Scientist: The target is ribosome modulation factor from Paenarthrobacter: MSPTLSNAEILRCQQEGYNAYLEGKQPRACPYKLGTPEGEAMGDAWFRGYAASKTDRAKANKASEQTGSQ

The starting binder is an antibody Fv: VH: EVQLVESGGGLVQPGGSLRLSCAASGFTVSNYYIHWVRQAPGKGLEWLGEILARYGMIDYADSVKGRFTISADTSKNTAYLQMNSLRAEDTAVYYCARSESSPEEQGFRYWGQGTLVTVSS VL: DIQMTQSPSSLSASVGDRVTITCRASQDIYSDLAWYQQKPGKAPKLLIYSASSLDSGVPSRFSGSGSGTDFTLTISSLQPEDFATYYCQQYYSSTITFGQGTKVEIK

This is the structural model for those sequences.
Amino acid sequence: MSPTLSNAEILRCQQEGYNAYLEGKQPRACPYKLGTPEGEAMGDAWFRGYAASKTDRAKANKASEQTGSQ
Amino acid sequence: EVQLVESGGGLVQPGGSLRLSCAASGFTVSNYYIHWVRQAPGKGLEWLGEILARYGMIDYADSVKGRFTISADTSKNTAYLQMNSLRAEDTAVYYCARSESSPEEQGFRYWGQGTLVTVSS
Amino acid sequence: DIQMTQSPSSLSASVGDRVTITCRASQDIYSDLAWYQQKPGKAPKLLIYSASSLDSGVPSRFSGSGSGTDFTLTISSLQPEDFATYYCQQYYSSTITFGQGTKVEIK
Repeated sequence: MSPTLSNAEILRCQQEGYNAYLEGKQPRACPYKLGTPEGEAMGDAWFRGYAASKTDRAKANKASEQTGSQ
Repeated sequence: EVQLVESGGGLVQPGGSLRLSCAASGFTVSNYYIHWVRQAPGKGLEWLGEILARYGMIDYADSVKGRFTISADTSKNTAYLQMNSLRAEDTAVYYCARSESSPEEQGFRYWGQGTLVTVSS
Repeated sequence: DIQMTQSPSSLSASVGDRVTITCRASQDIYSDLAWYQQKPGKAPKLLIYSASSLDSGVPSRFSGSGSGTDFTLTISSLQPEDFATYYCQQYYSSTITFGQGTKVEIK
């Protein structure tokens, strides 16, 4: 069970992860060390943001591909 | 106290399959990157891929993508390398290694002893 | 993939010599470089990470330097236990790559 973080802290970690994907950073760039409750909570949020960014990019690429087909 | 032990190596014919195990002790395998690295006789080190099981992050070297699969079983604290469609050039000592989940202390600090895979008719 | 090229491929040296091994990356890897020592029949041993950070328990005669594409491992005074093969490794890319190795032999 992760410790309780404020909503602001969770959103910050998520945004950081989201931006990391846009900047071309690898998953290994996650700064939060696993093995502590706080590090795991921040890491989980970071990776959620990273995964969401990857999904958003995939949707944008698919939309561009369909337009280019025309 | 941190230990990695590879097993499952042996002699296999070309086109065959083999599964290697990397049993971890002293740490929870899903919280660290586990890497597979091989070394052909008299040759250098070749990274094959990695897994960070907590987040389902898996990557492969191009040379083995499609033939090799990396997985982990957290209940057994063990990572696996499934090798299919084996070729003579896959003959090597296979190592597993651990790195941190974060960039602060990167590098493969812990290695197993290696397990030999020989692909020969 | 990022190619890592080591120089020289092998060298002969005497105990007490200063030894320098170089590693060049095919593109900017910033400081995401590690150095390993390997003796026959053994797994590699981490010496240096982040280009210049000495791993715990590694003798101070080992040092690393460089950033970007050009990196150096230096052994200030070679000891008998330092005869081994040395590898550089980049971990900047999602596809990790090693240099081809440098064998340091007794002269």

Where do they meet?

Colleague: The site spans target Q26 to L34 and a helical face that includes E40, D44 and F47. HC and LC mark the binder's heavy and light chains, each numbered sequentially. All structures and outcomes here are computed predictions, with no experimental test behind them.

Scientist: Call the best design so far the parent. Would HC M57I make a stronger or weaker binder?

Colleague: Neither; predicted binding is comparable, so the parent stays. Both side chains at this CDR-H2 position rest against target P27 and F47, suggesting that either hydrophobic shape serves.

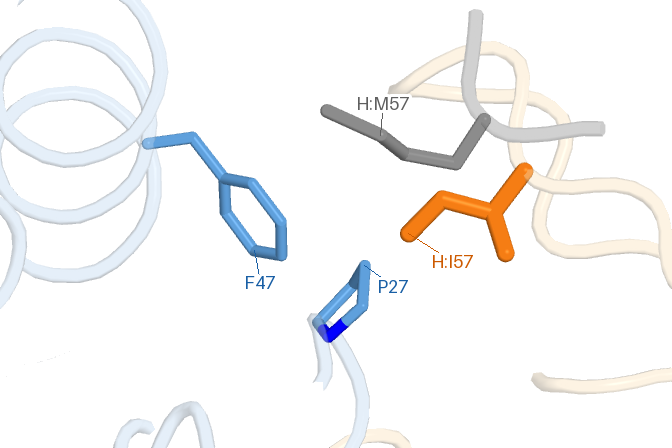
HC M57I beside target P27 and F47, with the old side chain gray, the new one orange and target residues blue. In every panel, a dashed line is a polar contact in that particular model; the text goes by what most predictions agree on, which may be fewer bonds.

Scientist: Does LC Y91M disrupt association with the target?

Colleague: No, predicted association improves, and this variant becomes the parent. Either residue hydrogen-bonds to target R28 through the CDR-L3 backbone, so the contacts don't explain the gain.

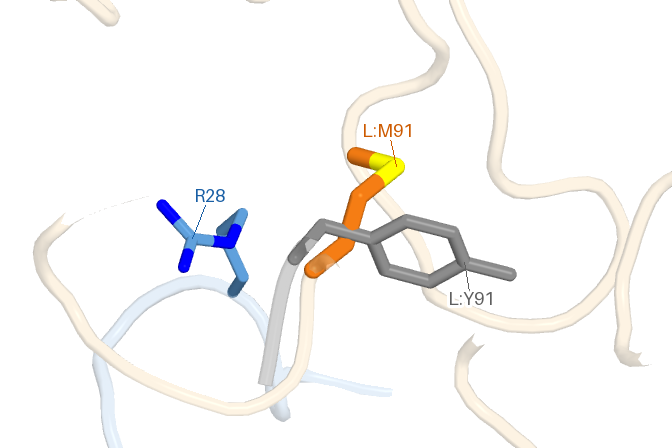
LC Y91M beside target R28.

Scientist: Does the HC Y33F variant bind less well than the parent?

Colleague: No, about as well in the prediction, and it isn't kept. Removing this CDR-H1 hydroxyl costs a hydrogen bond to the backbone of target R28, but the ring now meets P27 as well as R28. That packing may offset the loss, though neighboring contacts also shift.

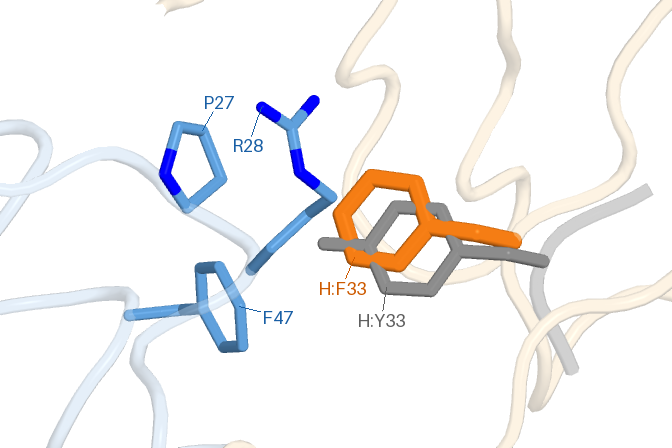
HC Y33F with target P27, R28 and F47.

Scientist: Is binding impaired by HC R54N?

Colleague: Yes, predicted binding is severely impaired. The CDR-H2 arginine forms salt bridges with target E40 and D44 and lies against L34. Asparagine cannot be placed reliably, but it is short and neutral, so losing the charge pairing is a likely cause.

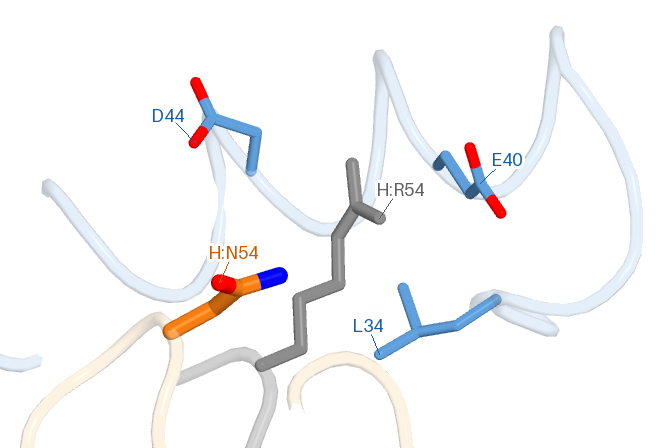
HC R54N with target L34, E40 and D44.

Scientist: Is HC E50L + LC Y92W an upgrade?

Colleague: No, it's a predicted downgrade. HC E50 in CDR-H2 forms a salt bridge with target R28, while LC Y92 only grazes Q26 and R28. The placement of both new residues is uncertain. I suspect the lost charge, but the replacements aren't tested separately.

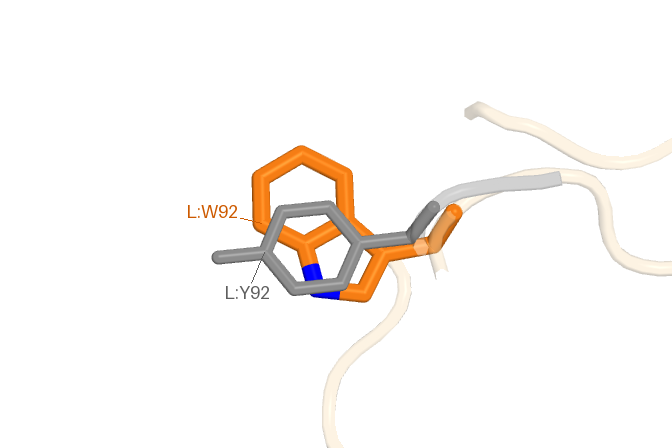
LC Y92W, with no target residue near enough to draw.

Scientist: Would HC E100S strengthen or weaken binding?

Colleague: It is predicted to weaken it. Both residues at this CDR-H3 position only skim target K33, and HC P103 even gains contact with target P31. The contacts explain little, though glutamate may attract the lysine from a distance.

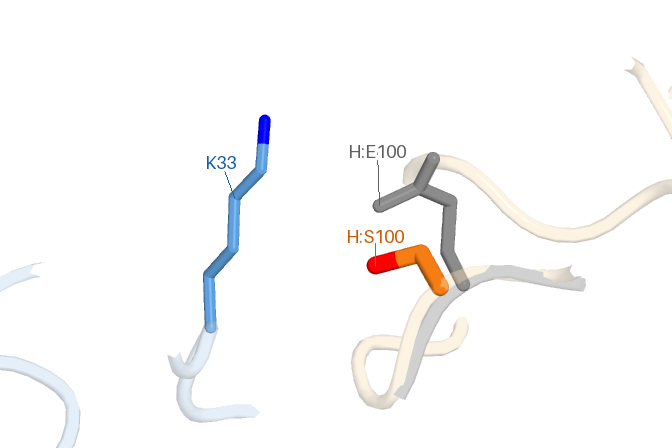
HC E100S near target K33.

Scientist: Does HC S101D disrupt association?

Colleague: Yes, modelled association suffers greatly. This CDR-H3 serine nestles against target L34 and hydrogen-bonds to its backbone. Aspartate's position is unresolved; a larger, charged group with no hydroxyl to donate a hydrogen bond probably fits poorly here.

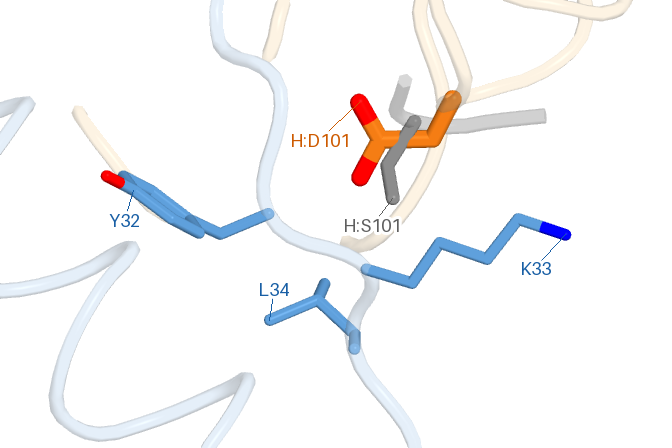
HC S101D with target Y32, K33 and L34.

Scientist: Does the HC S102A variant bind less well?

Colleague: No, it is expected to bind about as well, and the parent stands. Alanine keeps the contact with target P31 and adds K33, so the hydroxyl seems dispensable in this parent.

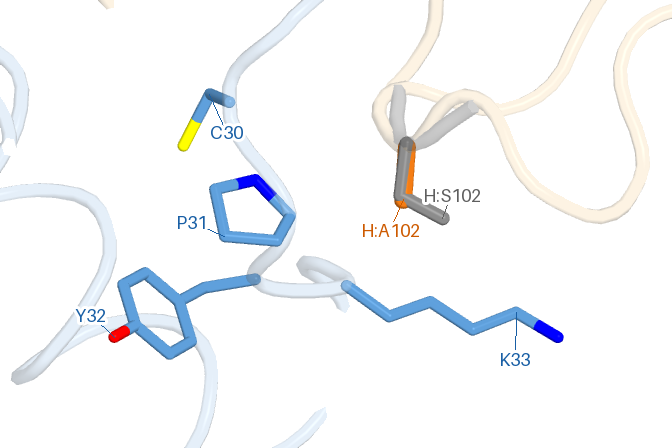
HC S102A alongside target C30, P31, Y32 and K33.

Scientist: Is binding impaired by HC N31G?

Colleague: Yes, the prediction is weaker binding. Asparagine in CDR-H1 leans on target L34, which glycine hardly reaches, and HC Y55 loses its hydrogen bond to the backbone of target D44. Reduced packing or a looser loop could be responsible.

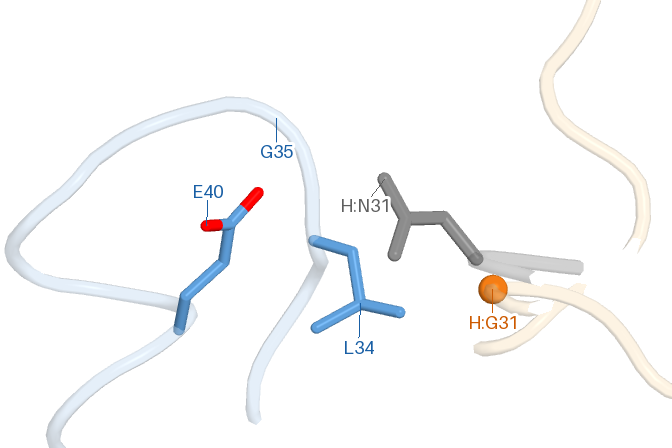
HC N31G with target L34, G35 and E40.

Scientist: Is HC P103A an upgrade over the parent?

Colleague: Yes, a predicted upgrade, and it is carried forward. Alanine still touches target A29 and adds a backbone-to-backbone hydrogen bond with C30, while HC S102 gains one to the backbone of target P31. Proline lacks an amide hydrogen, so replacing it plausibly lets CDR-H3 pair with the target's main chain.

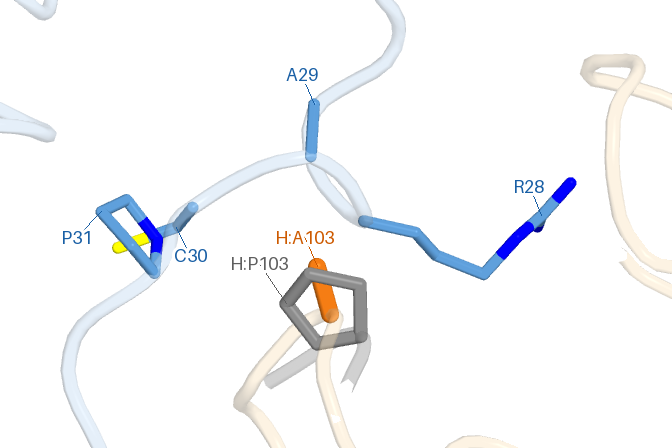
HC P103A alongside target R28, A29, C30 and P31.

Scientist: Would you call HC L52F + HC E105G a stronger or weaker binder?

Colleague: Weaker, as modelled. Phenylalanine in CDR-H2 keeps leucine's contact with target F47 and reaches L34, but HC Y55 loses its own contact there. Glycine removes a CDR-H3 salt bridge to target K33. Either replacement could be at fault.

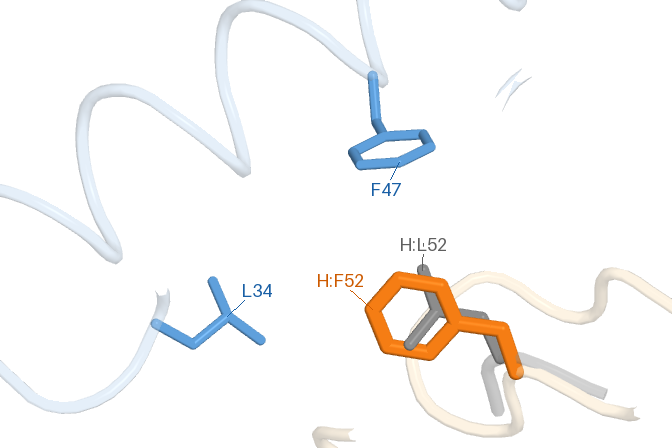
HC L52F with target L34 and F47.

Scientist: On the current parent, does HC M57I disrupt association?

Colleague: No, computed association is essentially unaffected, and methionine stays. Isoleucine again covers target P27 and F47, apparently an even hydrophobic exchange.

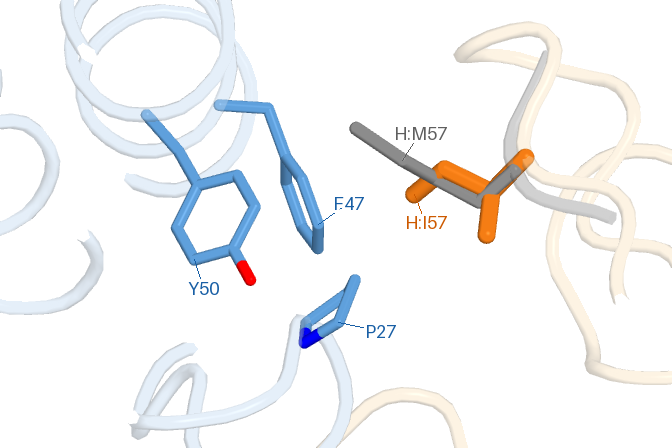
HC M57I with target P27, F47 and Y50.

Scientist: Does HC L52F + LC Y92A bind less well than the parent?

Colleague: Yes, less well by prediction. Phenylalanine again adds target L34, and this time HC R54 loses touch with it. LC A92 gives up only a glancing contact with target R28. The ring may crowd its neighbors, but HC L52F is never tested alone.

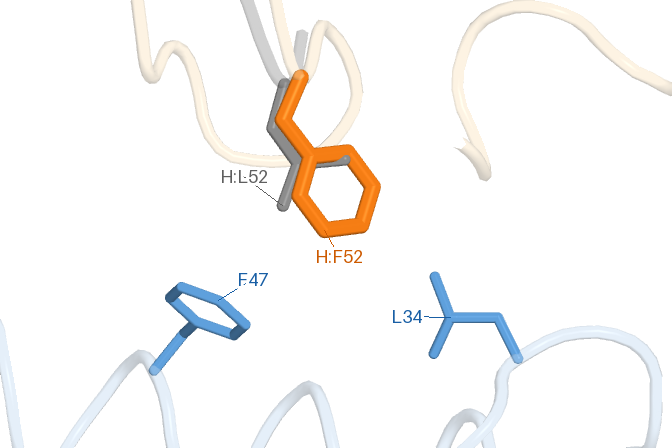
HC L52F beside target L34 and F47.

Scientist: Is binding impaired by HC Y33R?

Colleague: Yes, it is predicted to be impaired. Tyrosine now hydrogen-bonds to the backbone of target P27 and R28. Arginine keeps only the P27 bond and brings its positive charge close to R28. Repulsion is a reasonable explanation, though HC L52 also loses target F47 and CDR-H3 contacts rearrange.

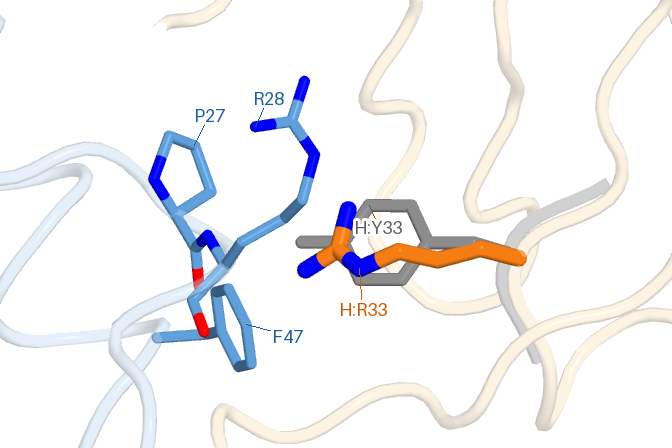
HC Y33R with target P27, R28 and F47.

Scientist: Is HC Y33F + HC M57I an upgrade?

Colleague: Yes, it's a computed upgrade, and both replacements enter the parent. HC F33 trades hydrogen bonds for packing across target P27, R28 and F47, while HC I57 keeps P27 and gives up F47. Elsewhere, HC E100 gains a salt bridge with target K33, and HC N31 and R54 ease away from target L34.

Scientist: Which replacement deserves the credit?

Colleague: That isn't settled. They may cooperate, with isoleucine leaving room for the ring. Each was neutral alone, but HC Y33F was tried before HC P103A arrived, so the changed parent could also matter.

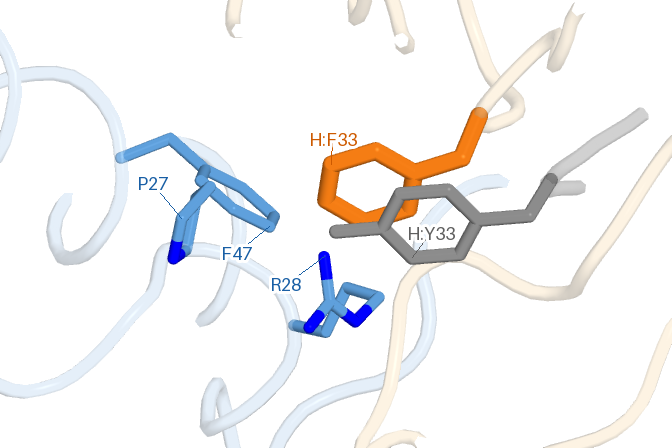
HC Y33F beside target P27, R28 and F47.

Scientist: Would HC N31L give a stronger or weaker binder?

Colleague: Neither; expected binding is comparable, so it isn't adopted. Leucine settles against target L34, which asparagine now only brushes, but the added contact brings no evident benefit.

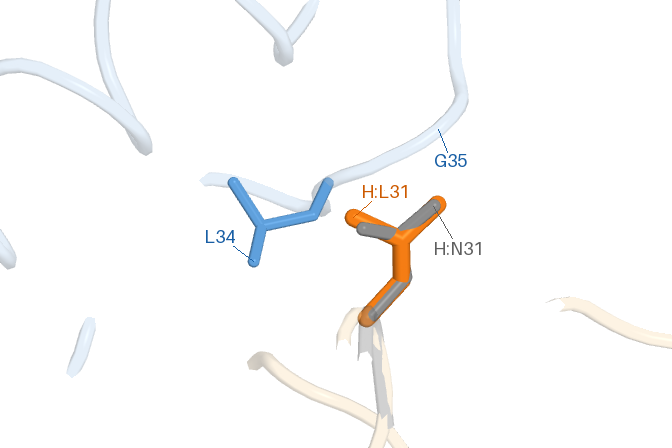
HC N31L near target L34 and G35.

Scientist: Does HC N31L + HC S102A disrupt association?

Colleague: No, predicted association holds steady, and the parent is unchanged. Leucine meets target L34, while alanine keeps K33 but loses Y32. HC I57 and Q106 gain contacts as HC R54 loses its salt bridge to target D44, so the effects may cancel.

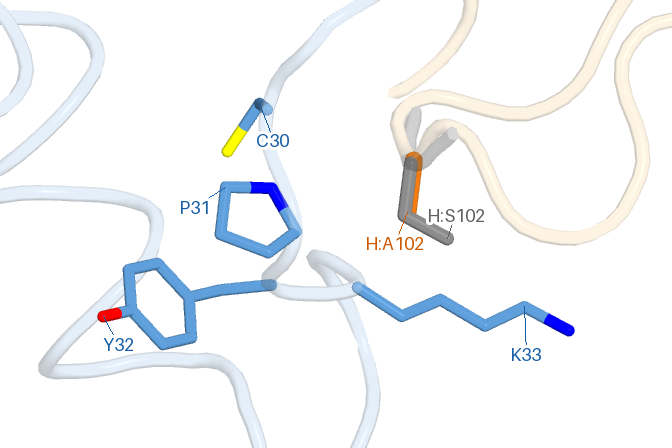
HC S102A with target C30, P31, Y32 and K33.

Scientist: Does the HC N31L + LC Y92L variant bind less well?

Colleague: No, about as well in the model, so the parent stays. HC L31 only grazes target L34, much like asparagine. LC L92 loses tyrosine's backbone-mediated hydrogen bond to target Q26, which suggests that this bond contributes little.

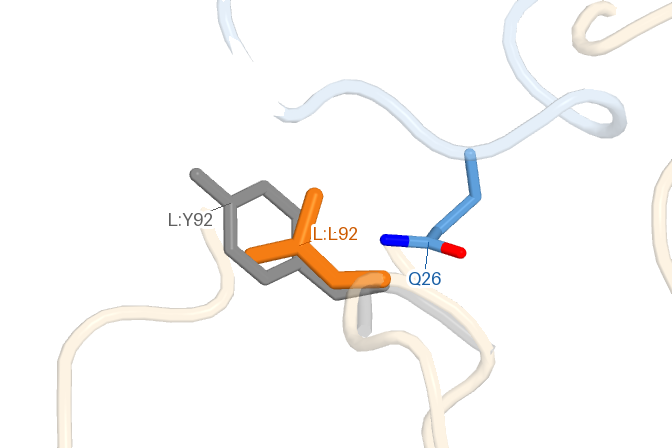
LC Y92L near target Q26.

Scientist: Which design is best overall?

Colleague: It carries HC Y33F + HC M57I + HC P103A + LC Y91M. It is predicted to bind far better than the start, and its interface is modelled with confidence. Its sequence is: VH: EVQLVESGGGLVQPGGSLRLSCAASGFTVSNYFIHWVRQAPGKGLEWLGEILARYGIIDYADSVKGRFTISADTSKNTAYLQMNSLRAEDTAVYYCARSESSAEEQGFRYWGQGTLVTVSS VL: DIQMTQSPSSLSASVGDRVTITCRASQDIYSDLAWYQQKPGKAPKLLIYSASSLDSGVPSRFSGSGSGTDFTLTISSLQPEDFATYYCQQMYSSTITFGQGTKVEIK

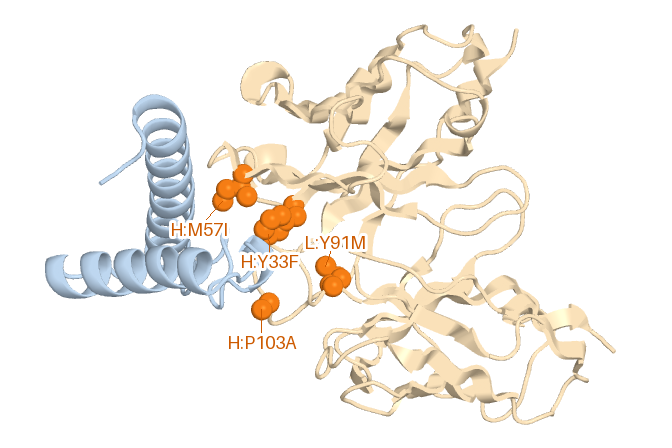
The final complex, with the target pale blue, the binder pale orange and side chains that differ from the start as orange spheres.

Scientist: So what does this target want from a binder?

Colleague: The predictions favor complementary charges: arginine at HC 54 facing target E40 and D44, and glutamates at HC 100 and 105 by target K33 and at HC 50 by target R28. The evidence for HC 50 and 105 comes only from paired replacements. HC D59 also pairs with target K54, and HC Y55 lies against the helix at target D44, though neither is varied.

Along target A29 to L34, they favor small CDR-H3 residues that can hydrogen-bond to the backbone: serine at HC 101 and alanine at HC 103. Around target P27 and F47, they favor hydrophobic packing from HC F33 together with HC I57, with leucine retained at HC 52. LC 91 does better with methionine than tyrosine, for unclear reasons, while HC 31 accepts asparagine or leucine and HC 102 accepts serine or alanine.

Above all, the predictions argue against asparagine at HC 54 and aspartate at HC 101. They also disfavor arginine at HC 33 beside target R28, glycine at HC 31, removal of the interface glutamates, and possibly extra bulk at HC 52.